The target is a TubC N-terminal docking domain-containing protein from a Chloroflexota bacterium.

Target sequence: MSILDELRRRGITVTATEGGRLRLPATTPPATVASIRESRDALLDALQDEAEDAIVSWPRAYQRWLVRTIGFALSEGFSKRESFWMSYRDIQAALEADRARVIAEAAEDGTLRAALDSGFVTLEQVAAGGAA

Starting binder sequence: PLSEAQRTFIERFFEASANGASDETLRSIWRDNRRALAREPEPNTIILGPPGEPDVVYRPDGRRRRRR

The predicted pose of the binder on its target:
């Protein structure tokens, strides 16, 4: 069981910012904040492993765009961690937005079955009413 | 979720890429996206600072609390 799993069991949601820093609830007890700080690198590594697992399921074009934007960030002098997180958040958000747009347009045009058949959106995403 | 401005800039990047734009053009669009877009702070959170630097605390309304 990882420290990240332990924190989540306690209802303490820890995420990574675009700058590769840890974000946690302001209500986090001071002793827990201290523990999180001591485990900073392990927590950031665990969060990146999870993100990389999620990326495996992205459409290939979005994976390629992720790699390219990471390259741009590295060439501008950002660290590996910064480059990954800023790119991940941008491309993930773009994918979510494109899926929401496809669902909304297909619903208006009466072509949701065609959108589902394309494989770009799932029935679960359509059922969520385009919120995702 | 993306703001309208974020969606517009990302669409520029994807469209330019699909049209075969050069790396320099794509980098320029990427750079504009980073500079032009305000990133909404997450309310009621702490962003841990690196060693020797203060943390950033955001209040429930999203306003930044300055360390004392």
């Amino acid at each position: 069981m990882s420290i990240l799993d332990e924190l989540r069991r306690r209802g303490i949601t820890v995420t990574a910012t675009e700058g590769g820093r840890l974000r946690l609830p302001a209500t986090t007890p001071p002793a827990t904040v201290a523990s999180i700080r001591e485990s900073r690198d392990a927590l950031l590594d665990a969060l990146q492993d999870e993100a990389e697992d999620a990326i495996v399921s992205w459409p290939r074009a979005y994976q390629r765009w992720l790699v390219r934007t990471i390259g741009f960030a590295l060439s501008e002098g950002f660290s590996k961690r910064e480059s990954f997180w800023m790119s991940y958040r941008d491309i993930q958000a773009a994918l979510e937005a494109d899926r929401a747009r496809v669902i909304a347009e297909a619903a208006e045009d009466g072509t949701l079955r065609a959108a589902l058949d394309s494989g770009f959106v799932t029935l679960e995403q359509v059922a969520a009413g385009g919120a995702a | 979720p993306l703001s309208e401005a974020q969606r517009t800039f990302i669409e520029r990047f994807f469209e330019a890429s699909a049209n075969g734009a050069s790396d320099e053009t794509l980098r320029s669009i990427w750079r504009d996206n980073r500079r032009a877009l305000a990133r909404e702070p997450e309310p009621n959170t702490i962003i841990l600072g690196p060693p020797g630097e203060p943390d950033v605390v955001y209040r429930p309304d999203g306003r930044r609390r300055r360390r004392r």

All structures here, and all gains, losses and ties, are computed rather than measured.

## Candidate 1

Where the mutations tryptophan 30 to phenylalanine, arginine 31 to asparagine and isoleucine 46 to valine are made, the binder's predicted affinity slips. The smaller ring keeps the target's Thr69 and Phe72 but no longer reaches Ala73 or Glu76. Asn31 trades a salt bridge to Glu76 for a hydrogen bond, and Val46 loses packing against the target's Leu24. Any of these could contribute. The starting design remains the template, the best design so far.

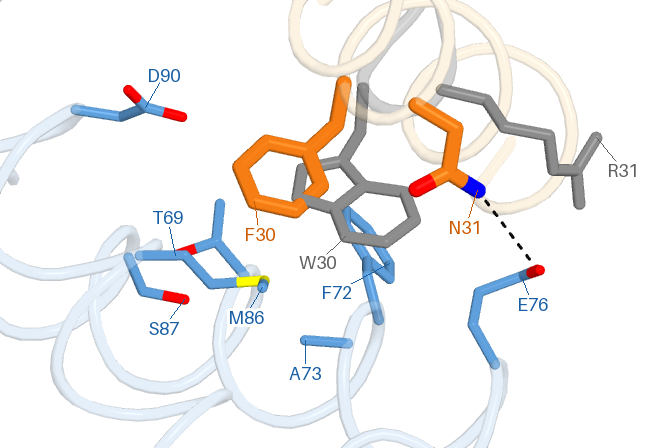
Tryptophan 30 to phenylalanine and arginine 31 to asparagine near the target's Thr69, Phe72 and Glu76, with old side chains gray, new ones orange and target residues blue. Here and below, any dashes link polar atoms that lie close in one sampled model; some don't hold up in repeat predictions, and the text doesn't count them.

## Candidate 2

The modelled interaction benefits from phenylalanine 14 to alanine with serine 17 to glutamate, both in the binder's first helix. Ala14 gives up the target's Tyr62 and Ala94, touching only Trp65. Glu17 keeps serine's hydrogen bond to Trp65 and adds salt bridges to the target's Arg64 and Arg68. Charge pairing plausibly outweighs the lost packing, though neither mutation is tested alone. This becomes the template.

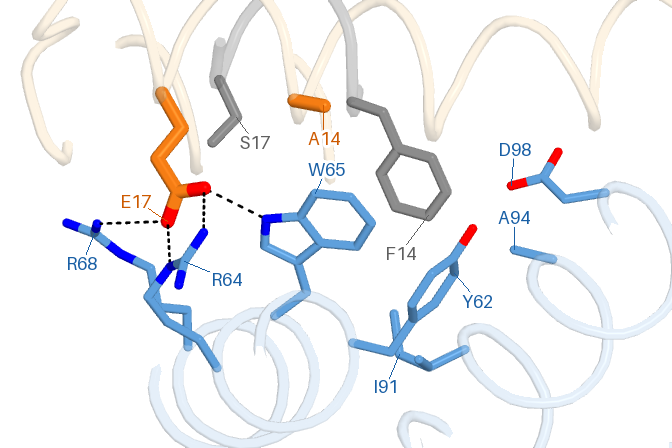
Phenylalanine 14 to alanine and serine 17 to glutamate, with the target's Tyr62, Arg64, Trp65 and Arg68.

## Candidate 3

With alanine 5 to valine, serine 28 to alanine and arginine 39 to lysine, predicted affinity seems about the same as the template's. Binder positions 5 and 28 make no lasting target contact either way. Lys39 drops the loop's salt bridge to the target's Glu18, but also escapes the like charge of its Arg89, so the effects may cancel. The template stays.

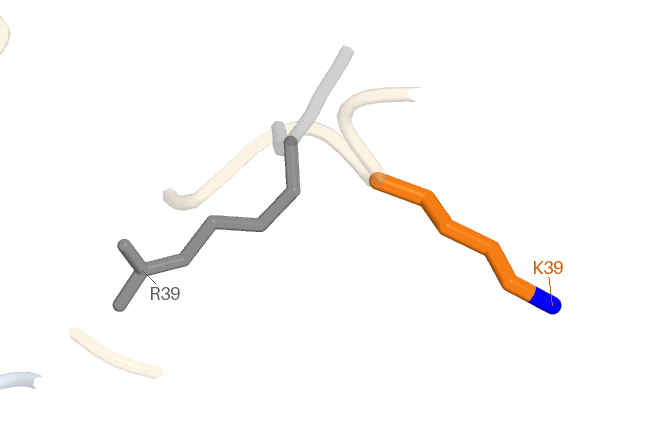
Arginine 39 to lysine, with the old binder laid onto the new pose and no target residue near enough to draw.

## Candidate 4

Under aspartate 23 to threonine, glutamate 42 to aspartate and proline 50 to lysine, computed affinity is preserved. Thr23 swaps a salt bridge with the target's Arg68 for packing on Phe72, and the shorter Asp42 loses the target's Arg23. Lys50 only grazes the target's Arg21, where proline packed, and Arg40. A new hydrogen bond from the binder's Gly49 backbone to Arg40 may help compensate. The template is kept.

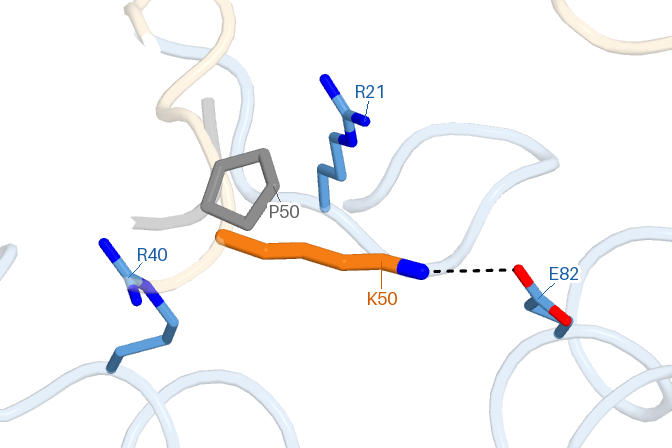
Proline 50 to lysine beside the target's Arg21 and Arg40.

## Candidate 5

The predicted interaction between the target and the threonine 25 to glutamate, arginine 63 to serine variant is essentially unaffected. Neither position, in the binder's second helix and third strand respectively, steadily touches the target before or after, which probably explains why the charge changes are tolerated. Neither is carried forward.

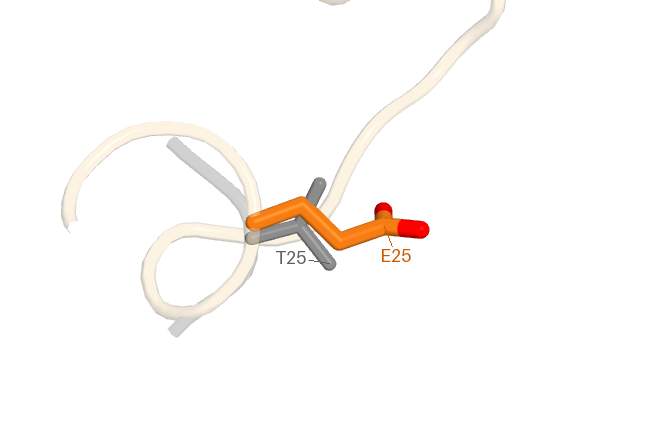
Threonine 25 to glutamate, with no target residue close enough to show.

## Candidate 6

Combining glutamate 17 to proline, arginine 31 to lysine and leucine 37 to glycine gives an apparently lower predicted affinity than the template's. Pro17 loses the target's Arg64, Trp65 and Arg68, and proline can disrupt a helix, making it the likeliest cause. Lys31 still pairs with the target's Glu76, and Gly37 gives up only a glancing contact with Asp90. The binder's Leu2 also leaves the target's Ala93. The template stands.

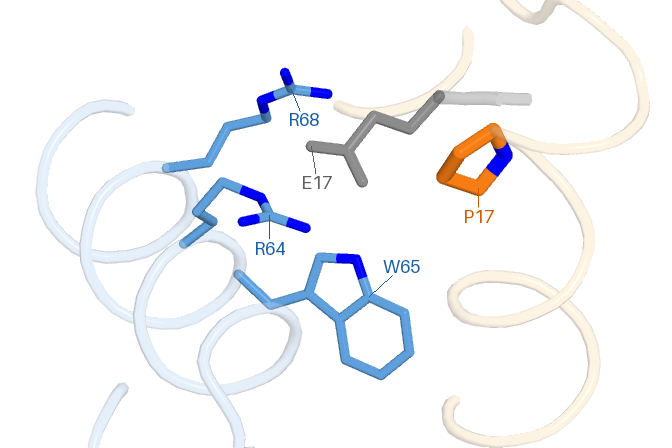
Glutamate 17 to proline, with the target's Arg64, Trp65 and Arg68.

## Candidate 7

Where phenylalanine 13 to tyrosine joins arginine 39 to lysine, expected affinity slips. Tyr13 packs on the target's Trp65 and Phe72 as before, but Lys39 only brushes Glu18, and the binder's Glu17 loses its salt bridge to the target's Arg64. Since candidate 3 tolerates Lys39, suspicion falls on the added hydroxyl, which may suit these aromatic surroundings poorly. The template is unchanged.

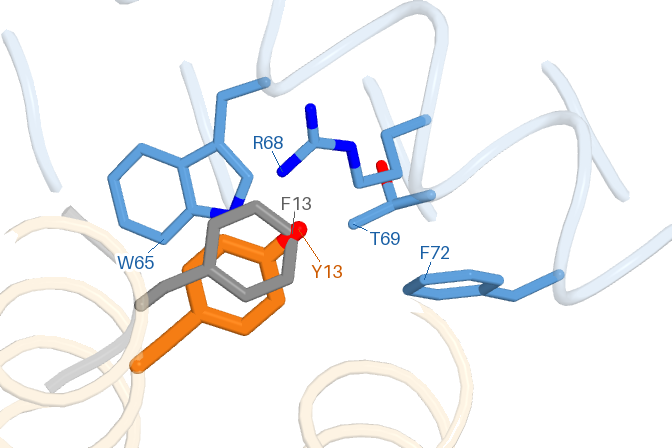
Phenylalanine 13 to tyrosine among the target's Trp65, Arg68, Thr69 and Phe72.

## Candidate 8

Arginine 27 to glutamine, arginine 39 to alanine and glutamate 42 to alanine leave the modelled interaction largely unaffected. Gln27 retains the target's Phe72 and Ser75 and replaces a salt bridge to Glu76 with a hydrogen bond. Ala39 releases the target's Glu18, while Ala42 still packs on Arg23 without pairing charges. These salt bridges look dispensable, perhaps because water competes for them. The template stays.

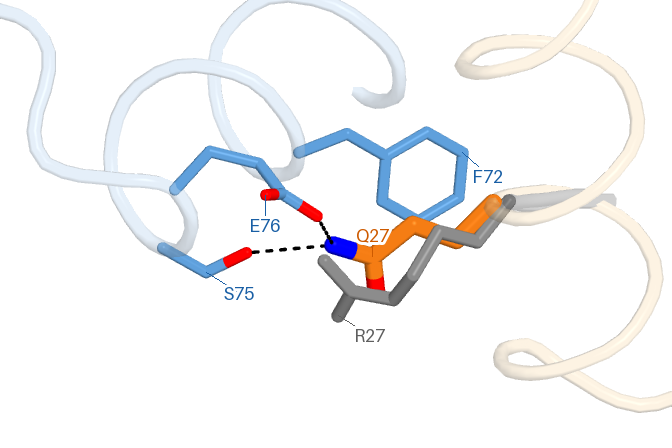
Arginine 27 to glutamine, with the target's Phe72, Ser75 and Glu76.

## Candidate 9

For tryptophan 30 to tyrosine, arginine 34 to glutamate and aspartate 55 to leucine, predicted affinity appears far lower than the template's. No reliable pose emerges, so only the old contacts offer clues. Trp30 covers the target's surface from Thr69 to Glu76, Arg34 pairs with its Glu18 and Asp90, and Asp55 with its Arg37. Reversing a charge beside those acids could be especially costly, but the effects cannot be separated. The template is retained.

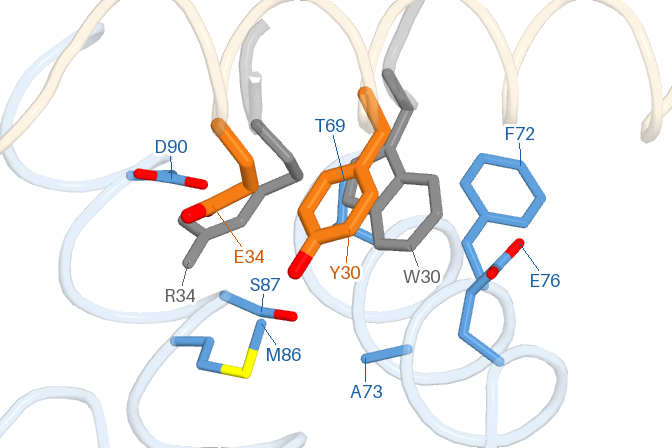
Tryptophan 30 to tyrosine and arginine 34 to glutamate, with the target's Phe72, Glu76, Met86 and Asp90.

## Candidate 10

With glutamate 17 to glutamine, asparagine 44 to serine and leucine 48 to phenylalanine, computed affinity slips. Uncharged Gln17 loses the salt bridges and hardly reaches the target's Trp65 and Arg68. Positions 44 and 48 keep their backbone hydrogen bonds to the target's Ala26 and Leu22. Phe48 extends leucine's packing to the target's Val33, Ile36 and Arg40, but touching more residues need not mean fitting better. The template stands.

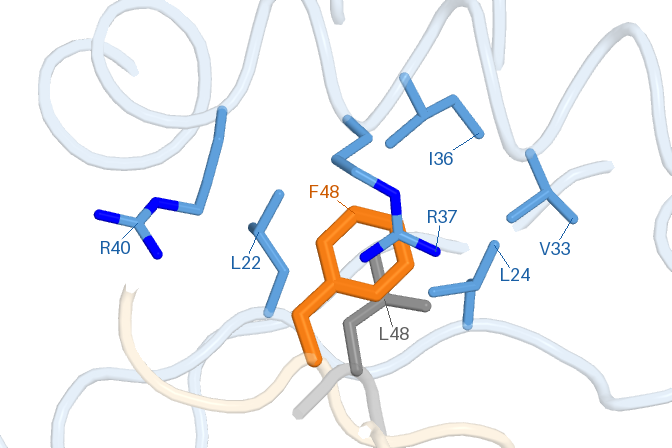
Leucine 48 to phenylalanine among the target's Leu22, Leu24, Val33, Ile36 and Arg37.

## Candidate 11

The predicted interaction of the tryptophan 30 to alanine, leucine 48 to lysine and glycine 49 to glutamate variant suffers greatly, and the binder cannot be placed with confidence. Alanine removes the ring that lay on the target's Phe72. Lysine puts a positive charge where leucine nestled against the target's Leu22, Leu24 and Arg37, and Glu49 replaces a flexible glycine that skimmed Arg21 and Arg37. Disturbing both regions together may be too much. The template is kept.

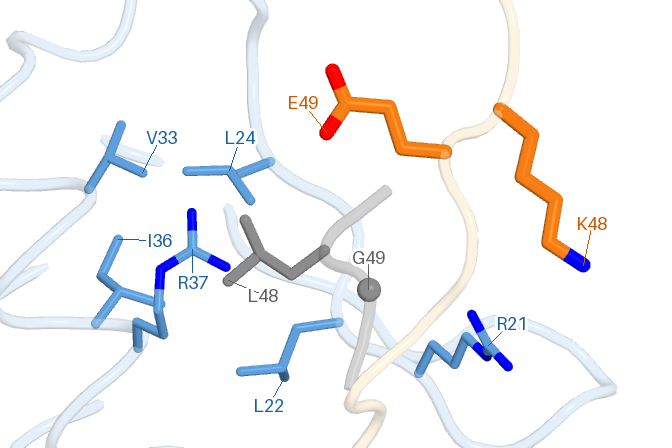
Leucine 48 to lysine and glycine 49 to glutamate, laid onto the earlier pose near the target's Arg21, Leu22, Leu24 and Arg37.

## Candidate 12

Seemingly, the threonine 8 to glutamate, phenylalanine 13 to leucine and arginine 39 to lysine variant has higher predicted affinity than the template. Glu8 makes no steady contact, Lys39 pairs with the target's Glu18, and Leu13 keeps Trp65 but leaves Phe72. The binder's Gln6 now packs on the target's Asp90, Ala93 and Ala94. Meanwhile, its Leu2 leaves Ala93, Ala14 leaves Trp65, and Glu17 loses its hydrogen bond to Trp65. The smaller leucine may let the first helix settle differently. This becomes the template.

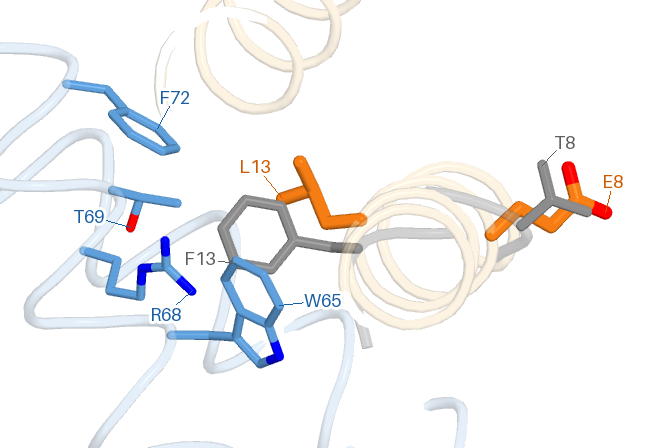
Phenylalanine 13 to leucine and threonine 8 to glutamate, with the target's Trp65, Arg68, Thr69 and Phe72.

## Candidate 13

Where glutamate 4 to tryptophan, arginine 27 to tryptophan and tryptophan 30 to methionine are introduced, predicted affinity falls steeply. Trp4 forfeits a salt bridge to the target's Arg101. Trp27 packs on the target's Phe72 and Met86 but loses polar bonds to Ser75 and Glu76, while Met30 keeps Thr69 and moves from the Phe72 surface to Asp90 and Ile91. The pose shifts and the binder's Gln6 loses its packing, which new contacts elsewhere apparently cannot offset. The template stays.

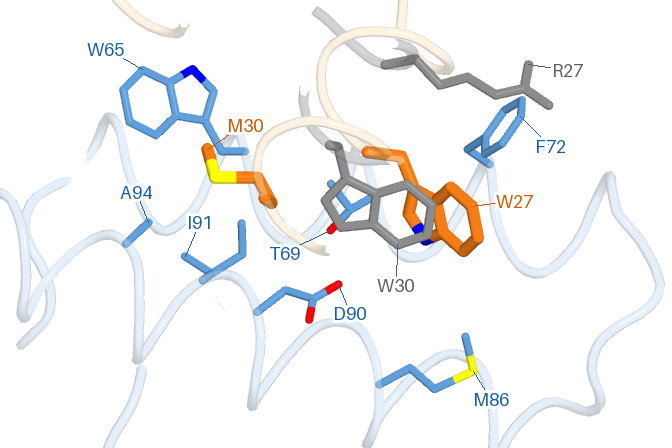
Arginine 27 to tryptophan and tryptophan 30 to methionine near the target's Phe72, Met86 and Ile91, with the old binder laid onto the new pose.

## Candidate 14

With serine 3 to tyrosine, arginine 27 to serine and tryptophan 30 to valine, the computed interaction is roughly unaffected. Tyr3 loses only faint contacts. Ser27 touches the target's Phe72 and hydrogen-bonds to Glu76, while Val30 holds just Thr69 and Phe72. New packing by the binder's Phe9, Ile10 and Asp23 may compensate, though other first-helix contacts disappear. Tryptophan thus seems replaceable in some settings. The template is unchanged.

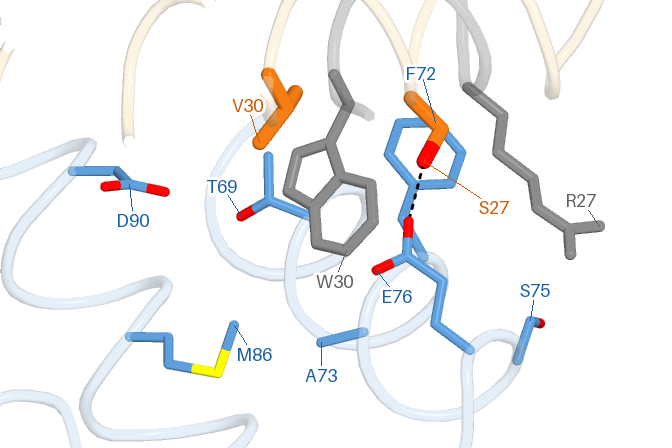
Arginine 27 to serine and tryptophan 30 to valine, with the target's Thr69, Phe72, Ser75 and Glu76.

## Candidate 15

Pairing tryptophan 30 to phenylalanine with leucine 48 to phenylalanine gives a far lower predicted affinity than the template's, with no dependable pose. Each mutation appears in an earlier weakened candidate. A smaller ring on the target's Phe72 and a bulkier side chain against its Leu22 and Leu24 may compound each other, but no contacts confirm this. The template stands.

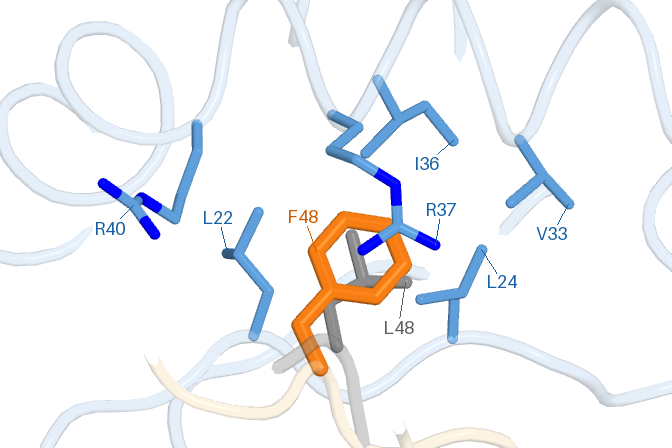
Leucine 48 to phenylalanine, with the target's Leu22, Leu24, Val33 and Arg37.

## Candidate 16

Under leucine 13 to phenylalanine, aspartate 23 to glycine and leucine 26 to tyrosine, expected affinity slips. Phe13 adds the target's Thr69 and Tyr26 adds Arg68 to their packing, while Gly23 loses its salt bridge to Arg68 and may loosen the second helix. Other first-helix residues gain contacts, but the binder's Gln6 leaves the target's Asp90, Ala93 and Ala94. That reverses the gain in candidate 12, supporting leucine at position 13 without isolating it. The template is retained.

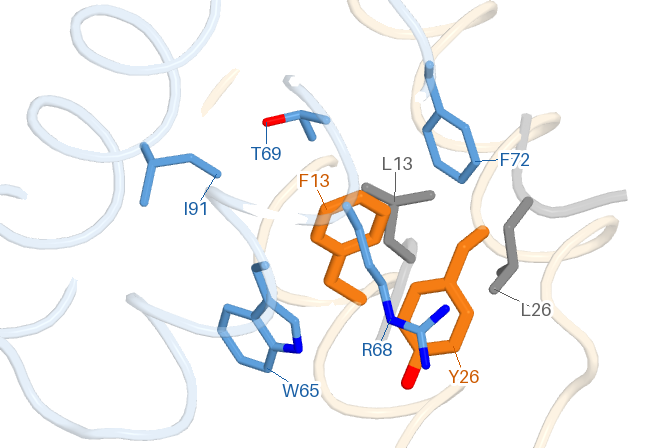
Leucine 13 to phenylalanine and leucine 26 to tyrosine, with the target's Trp65, Arg68, Thr69 and Phe72.

## Candidate 17

The modelled interaction of the glutamate 17 to alanine, leucine 37 to arginine and lysine 39 to arginine variant is about unchanged. Ala17 still packs on the target's Trp65 but cannot pair with Arg64 or Arg68. Arg39 loses the target's Glu18, whereas Arg37 bridges to both Glu18 and Asp90, where leucine made only slight contact. Salt bridges gained here may replace those lost. The template stays.

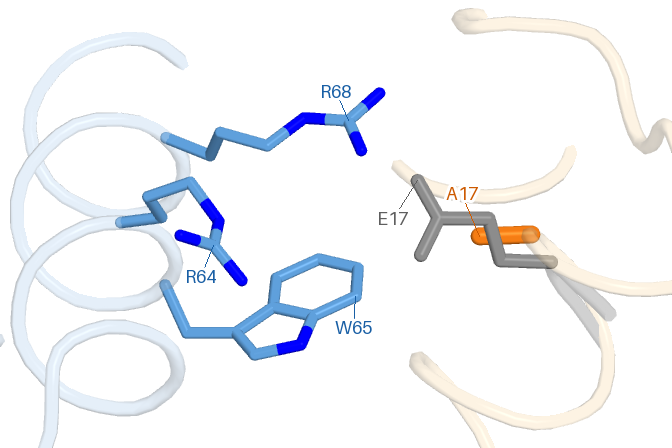
Glutamate 17 to alanine beside the target's Arg64, Trp65 and Arg68.

## Candidate 18

With proline 1 to serine, isoleucine 47 to valine and arginine 66 to tyrosine, predicted affinity appears higher than the template's. Binder positions 1 and 66 have no steady target contact before or after. Val47, in the first strand, keeps the target's Thr17 and Arg21 and adds Arg23. Valine suits strands, but this small contact change does not clearly explain the gain. This becomes the template.

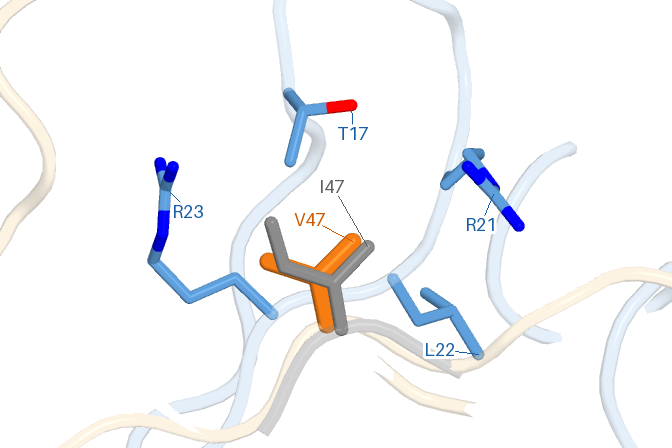
Isoleucine 47 to valine against the target's Thr17, Arg21 and Arg23.

## What the predictions favor

Candidate 18 is the best design overall, carrying the mutations of candidates 2, 12 and 18. Its interface is modelled confidently, and it is predicted to bind far better than the start.

Final sequence: SLSEAQREFIERLAEAEANGASDETLRSIWRDNRRALAKEPEPNTIVLGPPGEPDVVYRPDGRRRYRR

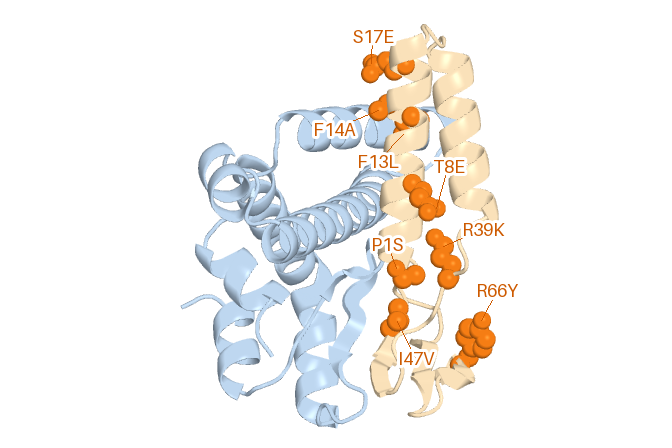
The final complex, with the target pale blue, the binder pale orange and side chains that differ from the start as orange spheres.

On the target's helical face, the predictions favor nonpolar binder residues: Ile10 and Leu13 against Trp65, and Leu26 and Trp30 against Phe72. Leucine looks preferable to an aromatic ring at 13. Tryptophan is the safest choice at 30, where only the valine-containing candidate holds level.

Along the target's strand, they favor backbone pairing through binder positions 44, 46 and 48, with compact hydrophobic side chains at Ile46, Val47 and Leu48. Candidates with phenylalanine or lysine at 48 all fare worse, though always alongside other mutations.

Around these patches, they favor complementary charges: binder Glu17 facing the target's Arg64 and Arg68, Arg34 facing Glu18 and Asp90, and Asp55 facing Arg37. Salt bridges from binder positions 23, 27, 39 and 42 look more negotiable. They argue against proline at 17, removing that charge without compensation, an acid at 34, and disturbing positions 30 and 48 together.